What stands out on this site is arginine: several line the face where the binder docks, interrupted by a greasy, partly aromatic patch. The target is an M23 family metallopeptidase from bacteria, and the binder is a nanobody. The structures and binding calls here all come out of computation; none has been measured.

Target: MRRRFCRCVLVCVLLTWADPRVVRASCGLNLPPRSTILNEFRRPPCPRCAGQRGIDYATSAGSELVSVARGRVSFAGQVAGTLYVVIDTGSVRVTHGGLQSISVETGEMVAVGQAVGTAGPVTYIGVRRGDWYVDPLACGVRRTRLVAEGDRDPHR
Starting nanobody: QVQLQESGGGLVQAGGSLRLSCAVSGSISSIIGVGWYRQAPGKQREFVASIDFTGYTSYRDSVKGRFTISRDNAKNTVYLQMNSLKPEDTAVYYCNAEYLTGPFFGYSEDYWGQGTQVTVSS

The two are predicted to dock like this:
């Protein structure tokens, strides 16, 4: 009688690497509904060209704005007349912009879905890996994705 | 309309130091990041260092520990302190400013300076 112990071990090992379509992404985000997108991410097509370096969303002004990521608040304040909160996840920096008010402080740890302030009528989500802008939608599914980390390009 | 004026380039022996300056003027309230890129002859332009509106700094791996980017908000000037220079650091160094052209963080474009030559002799 052959012991079935070796077959159970092989089956368990095979179940741990199943999907050959695995896309390597290190930035899972709980993004707002795609139906609320006003401006999609669009990398600049040339070195002196403008681009959309994040996503603008329609929001209900005065409503609670929640973090799309878990991490440490690395910035909370005003820049160019607009309120921002930046969340450092350890792998990417996630910028929330277009806030009407801020309810968190620099250094605070936040969870996904934790309030960080109140929304303006349009809010922004941007994602950076180092100096590279990443399309937030590449982080918007709860699975591993291949993210283009290419050479550091002047129209990043 | 943003204007970038680079200075501080020159000839230096290996192991020496230079400090590059990028003075930013014009509509500066919409600048959300400033960085340095470099291009050697026959090579593609490459990232060196950046500092954004939050004060976050990023560096190319080959310059970490030798180069330091900093900002003087009173002078609207960004500096690149380059220490322990090597012949492979020889390039034209360009200041870059990311300028917000829409109502929020989503729509921006890059402005480039004319470049300043850095030459490191062996």
């Amino acid at each position: 009688m052959r012991r079935r112990f070796c077959r159970c071990v092989l089956v368990c090992v095979l179940l741990t690497w199943a999907d050959p379509r695995v896309v390597r992404a290190s930035c899972g985000l709980n993004l707002p509904p795609r139906s609320t997108i006003l401006n999609e991410f669009r990398r600049p097509p040339c070195p002196r060209c403008a681009g959309q370096r994040g996503i603008d969303y329609a929001t209900s002004a005065g409503s609670e704005l929640v973090s799309v990521a878990r991490g440490r608040v690395s910035f909370a304040g005003q820049v160019a007349g607009t309120l921002y909160v930046v969340i450092d996840t350890g792998s990417v920096r996630v910028t929330h912009g277009g806030l009407q008010s801020i309810s968190v402080e620099t250094g605070e740890m936040v969870a996904v879905g934790q309030a960080v302030g109140t929304a303006g009528p349009v809010t922004y989500i941007g994602v950076r890996r180092g100096d590279w802008y990443v399309d937030p939608l590449a982080c918007g599914v709860r699975r591993t994705r291949l993210v283009a980390e290419g050479d550091r390009d002047p129209h990043r | 309309q943003v204007q970038l004026q680079e200075s501080g380039g020159g000839l230096v022996q290996a192991g020496g130091s230079l400090r590059l300056s990028c003075a930013v003027s014009g509509s500066i309230s919409s600048i959300i990041g400033v960085g340095w890129y470099r291009q050697a002859p026959g090579k593609q332009r490459e990232f060196v260092a950046s500092i954004d509106f939050t004060g976050y700094t990023s560096y190319r791996d080959s310059v970490k520990g030798r180069f330091t980017i900093s900002r003087d908000n009173a002078k609207n000037t960004v500096y690149l302190q380059m220490n322990s220079l090597k012949p492979e650091d020889t390039a034209v160094y360009y200041c870059n400013a990311e300028y917000l052209t829409g109502p929020f963080f989503g729509y921006s474009e890059d402005y480039w300076g004319q470049g300043t030559q850095v030459t490191v002799s062996s």

Numbering simply counts along each chain as shown, not by an antibody scheme. In the starting model, the binder's CDR2 places Asp52 in salt bridges with target Arg93 and Arg128, while Phe53 rests against target Phe75, Val79 and Tyr84. From CDR3, Glu98 and Asp110 pair with target Arg53, and Phe104 and Phe105 touch Val122 and Tyr124. That design is the first baseline, and each mutant below is built on the baseline of the moment.

The first mutant combines T54D and S58K in CDR2 with Y107H in CDR3. Taken together, the edits appear to be binding-neutral in the prediction, so the baseline stays. Thr54 only touches target Phe75; Asp54 keeps that contact and adds salt bridges to Arg93 and Arg128. Lys58 settles against target Asp131, which Ser58 only grazes. His107, however, loses Tyr107's contacts with Ala50, Gly51 and Gln52, and Asp52 gives up its bridge to Arg93. Gains and losses may roughly cancel.

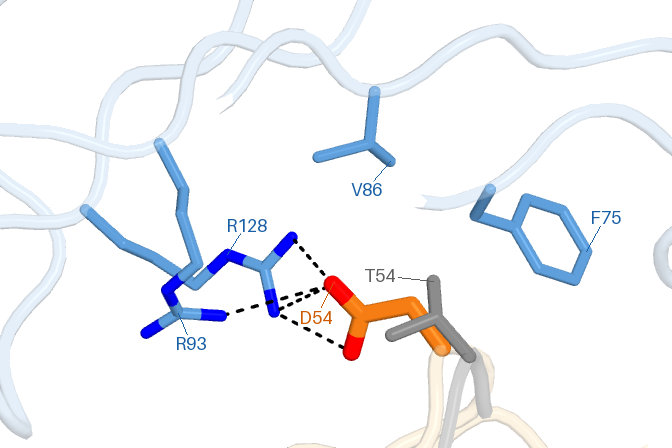
Close-up of T54D with target residues Phe75, Val86, Arg93 and Arg128; the old side chain is gray, the new one orange and the target blue. Only one of the repeated predictions is pictured each time, with dashes for its possible hydrogen bonds; only those that persist from model to model count as bonds in the text.

Next come S58M in CDR2 with L100F and S108N in CDR3. The predicted binding call is a large loss, and the baseline stays. Ser58 and Leu100 have only marginal contacts to lose, but Ser108 hydrogen-bonds to target Arg53 and pairs backbone to backbone with Gly51. The mutant has no dependable modelled placement, so the contacts can't say which edit does the harm.

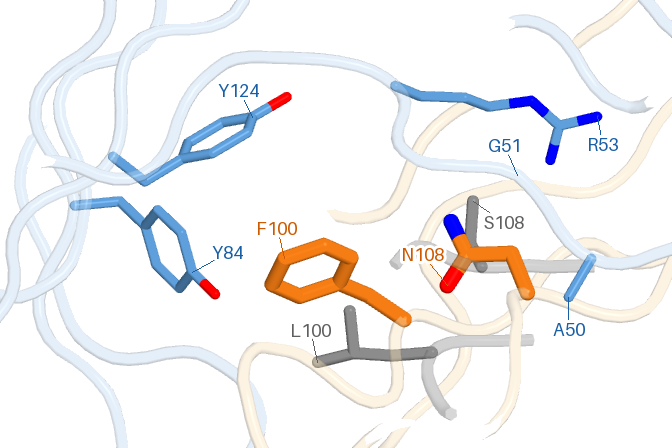
Close-up of S108N and L100F, laid onto the earlier design's pose, with target residues Ala50, Gly51, Arg53, Tyr84 and Tyr124.

S58H and S108Y go in together on the same baseline. Under this mutant, interaction with the target is predicted to be strongly disfavored, so nothing carries forward. Ser108 is again the residue with real contacts, to Gly51 and Arg53. Tyrosine is far larger than serine and may not fit there, but the model doesn't place either new side chain reliably, and S58H is present too.

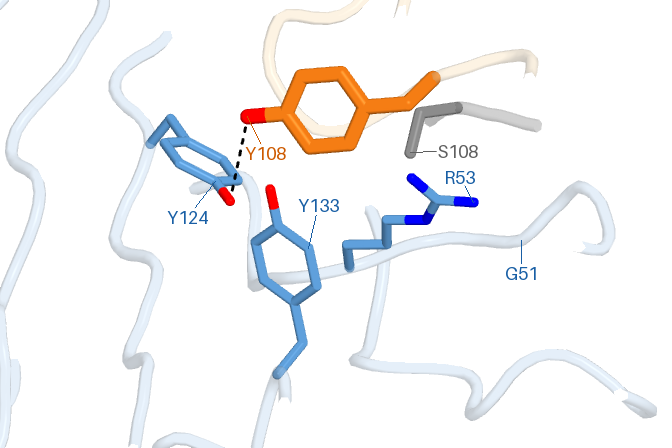
Close-up of S108Y with target residues Gly51, Arg53, Tyr124 and Tyr133.

The next mutant carries I32L in CDR1, D52S in CDR2 and D110L in CDR3. Taken together, the edits appear to disfavor binding heavily in the prediction, and the baseline stays. Ile32 merely brushes target Tyr133. Asp52 bridges Arg93 and Arg128, and Asp110 bridges Arg53; neither serine nor leucine carries a charge to replace that. Losing two acids facing arginines is a likely cause, though the edits aren't separated.

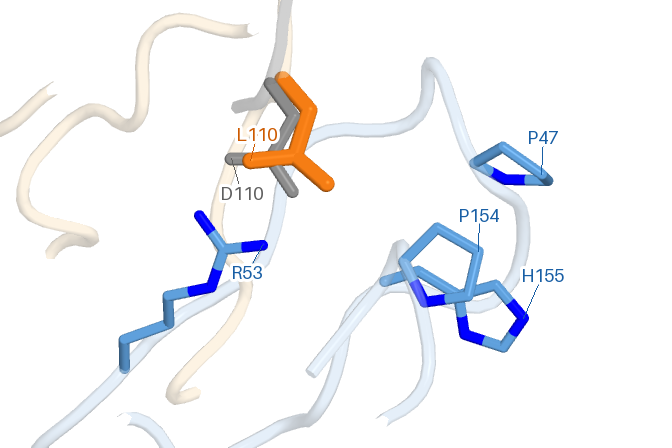
Close-up of D110L, laid onto the earlier design's pose, with target residues Pro47, Arg53, Pro154 and His155.

Now T54D returns, this time with L100V in CDR3. The binding call for the pair is a predicted gain, and this mutant becomes the baseline. Asp54 again touches Phe75 and bridges Arg93 and Arg128, while Val100 rests against target Ala80, where Leu100 only grazed Tyr84. Phe53 also picks up Val86 and Arg128. Some contacts go, including Glu98's with Arg53. The added negative charge between two arginines plausibly helps, but L100V shares the credit.

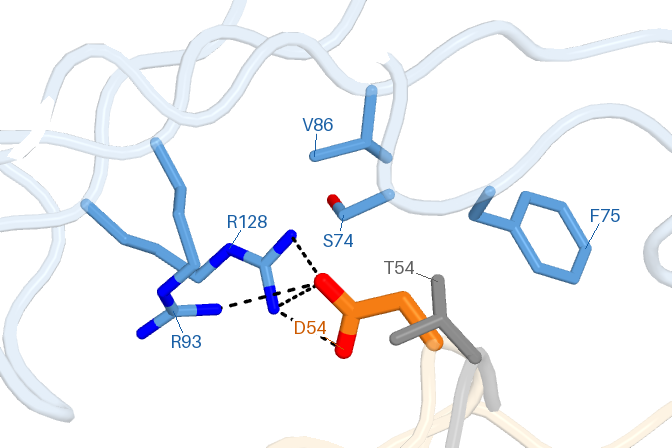
Close-up of T54D with target residues Ser74, Phe75, Val86, Arg93 and Arg128.

On that new baseline, I32M in CDR1 is paired with D52R in CDR2. Under this mutant, interaction with the target is predicted to be strongly disfavored, and the baseline stays. Asp52 holds a salt bridge with target Arg128, whereas Ile32 just skims Arg53. D52R puts a positive charge where a negative one faced arginine, so repulsion is a reasonable inference, although no reliable pose shows it.

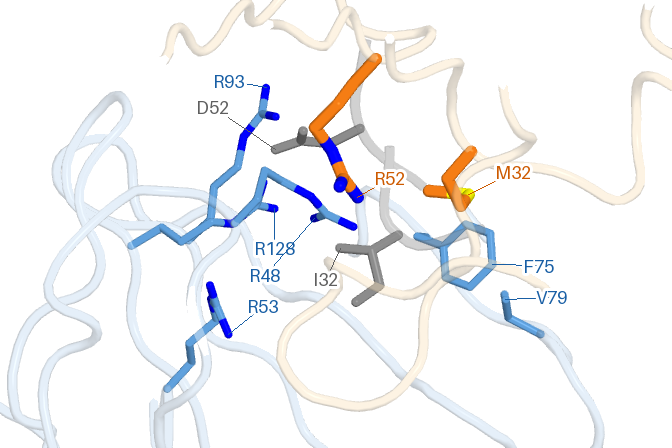
Close-up of D52R and I32M with target residues Arg48, Arg53, Phe75, Val79, Arg93 and Arg128.

D54N in CDR2 and G106S in CDR3 come next. Taken together, the edits appear to disfavor binding by a wide margin in the prediction, so the baseline is unchanged. Asparagine is close to aspartate in size but uncharged, so it can't form the salt bridges Asp54 makes with Arg93 and Arg128. That may be the main cost. Gly106 has only light contacts with Gly51, Gln52 and Arg53, yet its edit can't be cleared, as the new pose is unreliable.

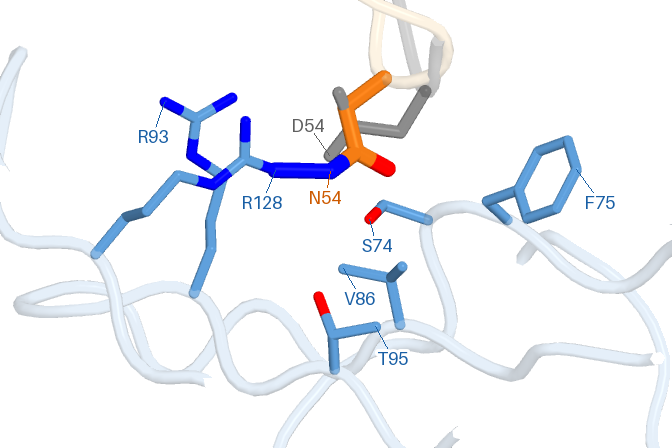
Close-up of D54N with target residues Ser74, Phe75, Val86, Arg93, Thr95 and Arg128.

Two CDR2 edits follow, D54S and S58D. The predicted binding call is a large loss, and the baseline stays. This time the model does place the residues: Ser54 still touches Phe75, but both salt bridges are gone. Asp58 rests on Gly130 and hydrogen-bonds to the backbone of target Asp131, where Ser58 hydrogen-bonded to Asp131 itself. Losing a charge that faces arginines, and bringing an acid up to another acid, could both hurt.

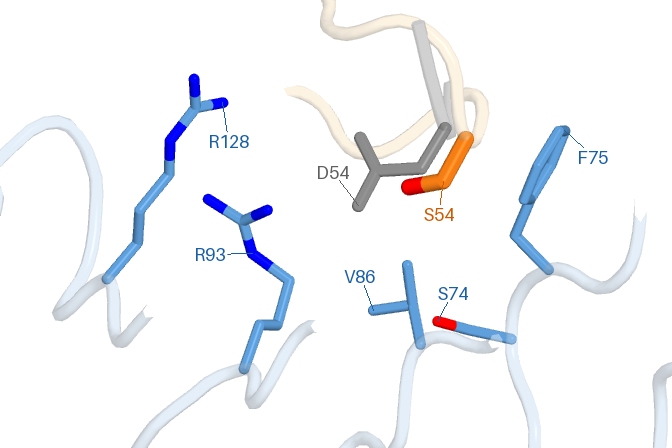
Close-up of D54S with target residues Ser74, Phe75, Val86, Arg93 and Arg128.

The next mutant has T101L and G106A, both in CDR3. Under it, interaction with the target is predicted to be favored, and it becomes the baseline. Residue 101 has no steady target contact before or after. Ala106 stays as lightly engaged as Gly106, now near Ala50 and Gly51. The visible change is next door: Phe104 gains contacts with Tyr84 and Gly97 plus a backbone hydrogen bond to Tyr84, while Phe105 leaves Tyr124. The contacts don't show which edit is responsible.

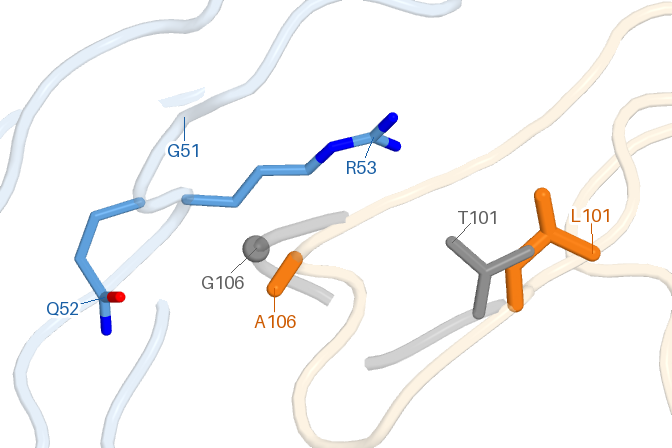
Close-up of G106A and T101L with target residues Gly51, Gln52 and Arg53.

F53V in CDR2 is now tried with P103L and Y111P in CDR3. Taken together, the edits appear to disfavor binding heavily in the prediction, and the baseline stays. Phe53 lies against target Phe75, Val79, Val86 and Arg128; valine is greasy too, but smaller and not aromatic, so it likely covers less. Pro103 only skims Thr82 and Tyr84, and Tyr111 touches nothing steadily. With no trustworthy pose, the blame stays shared.

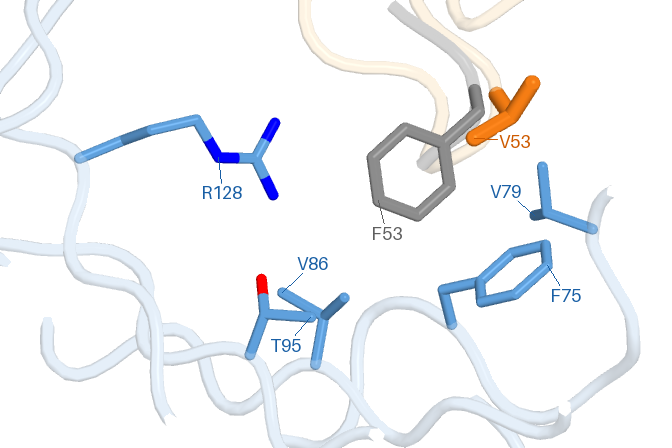
Close-up of F53V, laid onto the earlier design's pose, with target residues Phe75, Val79, Val86, Thr95 and Arg128.

D52G in CDR2 and F105Y in CDR3 are combined next. The predicted binding call is a large loss, so the baseline holds. Asp52 bridges Arg93 and Arg128, and glycine has no side chain to do so. Phe105 rests on Arg53, Val79 and Tyr84, with its backbone hydrogen-bonded to Arg53. Tyrosine keeps the ring but adds a polar hydroxyl. The missing acid is the plainer suspect, though the placement is unreliable and F105Y isn't tested alone.

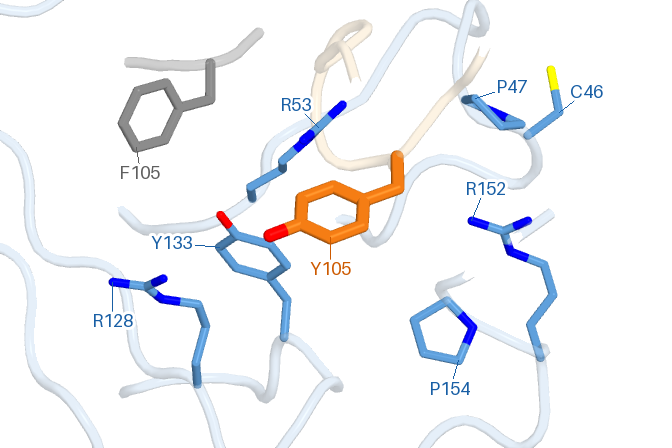
Close-up of F105Y, laid onto the earlier design's pose, with target residues Cys46, Pro47, Arg53, Arg128, Tyr133, Arg152 and Pro154.

I32L in CDR1 goes in with F104L in CDR3. Under this mutant, interaction with the target is predicted to be disfavored, a plain loss, and the baseline stays. Residue 32 remains marginal. Phe104 is buried among Asp56, Thr82, Tyr84, Gly97, Gly98, Val122, Thr123 and Tyr124; Leu104 keeps only Asp56 and Val122, and its backbone bond to Tyr84 disappears. Leucine is greasy but has no aromatic ring, which probably matters here.

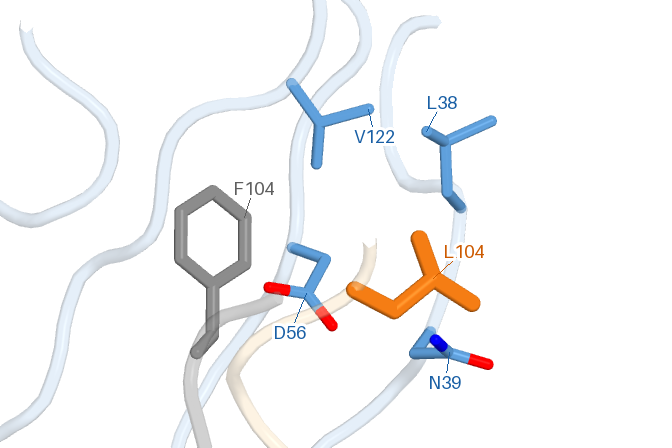
Close-up of F104L, the old binder laid onto the new pose, with target residues Leu38, Asn39, Asp56 and Val122.

F104M and D110G, both in CDR3, are next. Taken together, the edits appear to disfavor binding strongly in the prediction, leaving the baseline as it was. Met104 abandons the whole Phe104 pocket and touches only target Asn39. Asp110 is lightly engaged with Arg156 by now, and Gly110 is just as light near Arg48. Methionine, flexible and not aromatic, seems a poor stand-in for phenylalanine, with D110G a possible contributor.

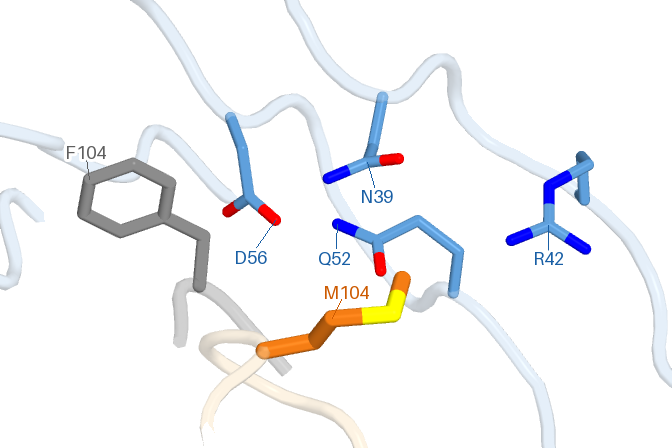
Close-up of F104M, the old binder laid onto the new pose, with target residues Asn39, Arg42, Gln52 and Asp56.

I28V and S30G in CDR1 join S58K in CDR2. The binding call for the trio is a predicted gain, and this mutant becomes the baseline. Residue 28 has no steady contact either way, and residue 30 stays marginal near Ala80. Ser58's hydrogen bond to Asp131 gives way to Lys58 resting against that same aspartate, a sensible match of opposite charges. Meanwhile Glu98 swaps its salt bridge from Arg53 to Arg48. S58K is the likeliest contributor, but it isn't isolated.

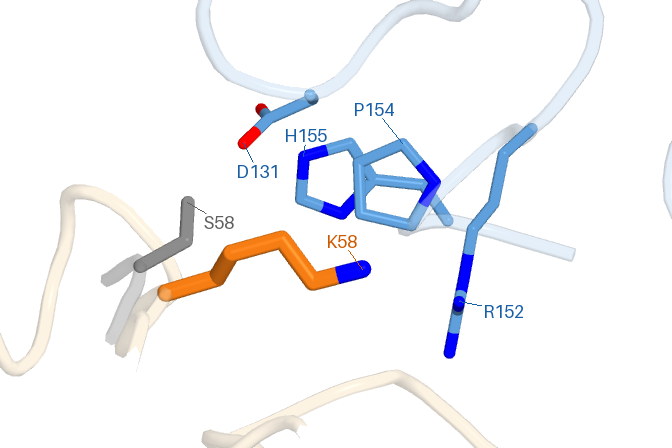
Close-up of S58K with target residues Asp131, Arg152, Pro154 and His155.

I32P and G33L in CDR1 are combined with Y107P in CDR3. Under this mutant, interaction with the target is predicted to be strongly disfavored, and the baseline stays. Tyr107 rests on target Ala50, and Pro107 loses that. Ile32's faint touch on Val79 also goes, and Gly33 had no contact to lose. Phe104 drops Asp56 and Thr82 as the pose shifts. Proline restricts the backbone, so two of them may disturb the loops.

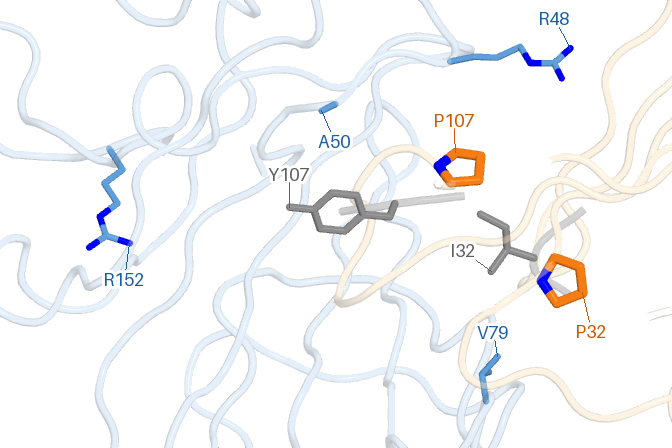
Close-up of Y107P and I32P with target residues Arg48, Ala50, Val79 and Arg152.

F105D and S108W, both in CDR3, follow. Taken together, the edits appear to disfavor binding heavily in the prediction, so the baseline stays. Phe105 sits against Tyr84, Thr95 and Tyr124; Asp105 touches only Arg53, and the backbone bond there is lost. Trp108 gains Pro47, Arg48 and Arg53, but Ala106 loses its backbone pairing with Gly51. A small charged residue is probably a poor fit for an aromatic spot, and the tryptophan's extra contacts don't make up for it.

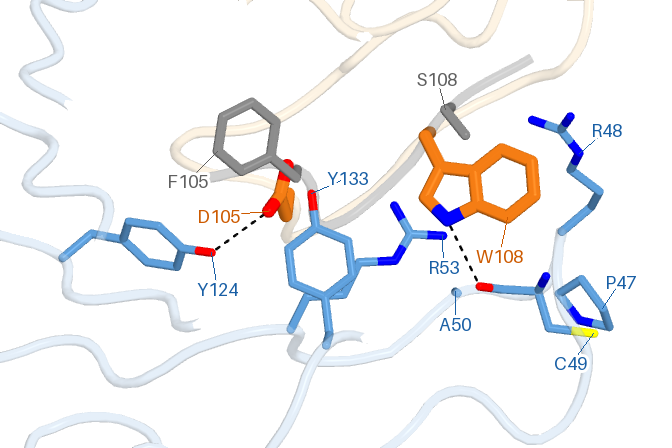
Close-up of F105D and S108W with target residues Pro47, Arg48, Cys49, Ala50, Arg53, Tyr124 and Tyr133.

I31P in CDR1 and F53Y in CDR2 come together. The predicted binding call is a large loss, and the baseline stays. Ile31 makes no steady contact, while Phe53 rests on Phe75 and Val86. Tyrosine would bring a polar hydroxyl into that greasy contact, a possible cost, but the proline could equally upset CDR1. The unreliable pose doesn't settle it.

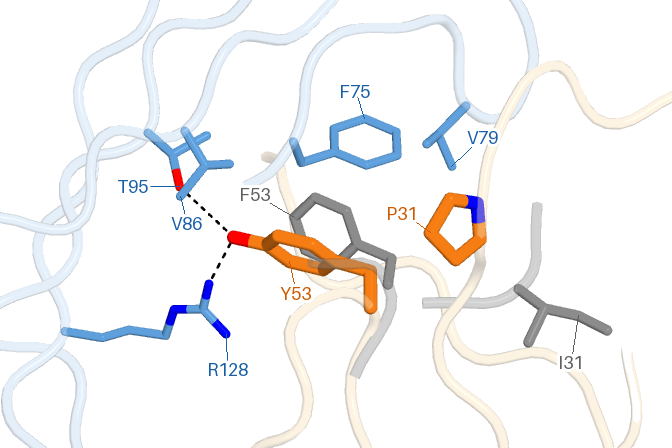
Close-up of F53Y and I31P with target residues Phe75, Val79, Val86, Thr95 and Arg128.

F104R and F105W sit side by side in CDR3. Under this mutant, interaction with the target is predicted to be strongly disfavored, and the baseline stays. Arg104 gains a salt bridge to target Asp56 but loses Thr82, Tyr84, Gly97, Gly98 and Val122. Trp105 keeps the backbone bond to Arg53 and adds a hydrogen bond to Tyr84, yet leaves Thr95 and Tyr124. One new charge pair probably can't repay the lost greasy contact.

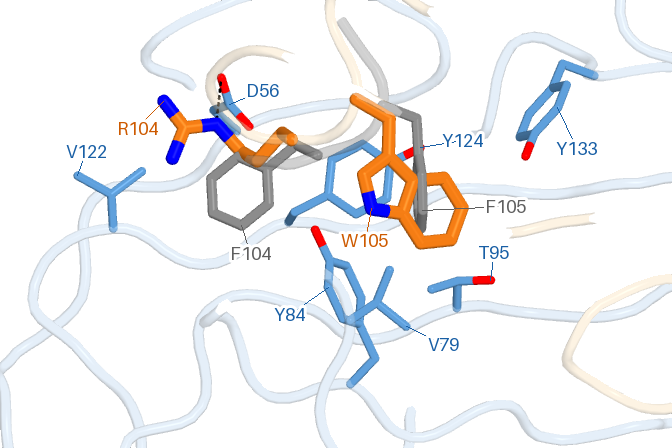
Close-up of F104R and F105W with target residues Asp56, Val79, Tyr84, Thr95, Val122, Tyr124 and Tyr133.

The best design overall is therefore the mutant with I28V, S30G and S58K, built on T54D, L100V, T101L and G106A. It is predicted to bind far better than the start.

Final nanobody: QVQLQESGGGLVQAGGSLRLSCAVSGSVSGIIGVGWYRQAPGKQREFVASIDFDGYTKYRDSVKGRFTISRDNAKNTVYLQMNSLKPEDTAVYYCNAEYVLGPFFAYSEDYWGQGTQVTVSS

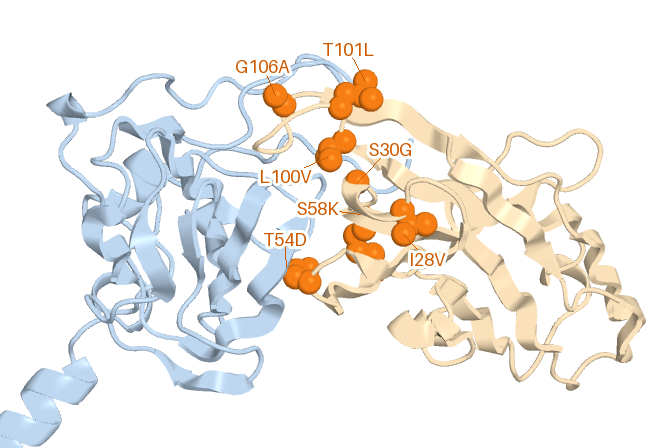
The whole final complex, with the target pale blue, the binder pale orange and the side chains that differ from the start shown as orange spheres.

So what does this target want? The predictions favor acids in CDR2 facing Arg93 and Arg128: keep Asp52 and Asp54. Every mutant that replaces either one loses heavily, always with another edit aboard. Glu98 and Asp110 appear to do similar work at Arg48 in the final model; Glu98 is never tested, and both replacements of Asp110 come in losing company. At position 58, lysine suits Asp131, though it sits in one neutral mutant as well as the winning one.

The greasy patch calls for phenylalanine at 53, 104 and 105. Position 104 has the widest contacts, and leucine, methionine and arginine all fall short there. Even tyrosine at 53 or 105 appears only in losing mutants. Keep residue 108 small: asparagine, tyrosine and tryptophan all sit in heavy losses. Alanine is acceptable at 106, and 107 seems to tolerate histidine better than proline, again judged from combinations.

What to avoid, then, is removing or reversing the CDR2 acids, putting polar or non-aromatic side chains where the three phenylalanines sit, and adding prolines to the loops. Most of these edits travel in groups, so single-edit mutants would be the natural way to firm up the advice.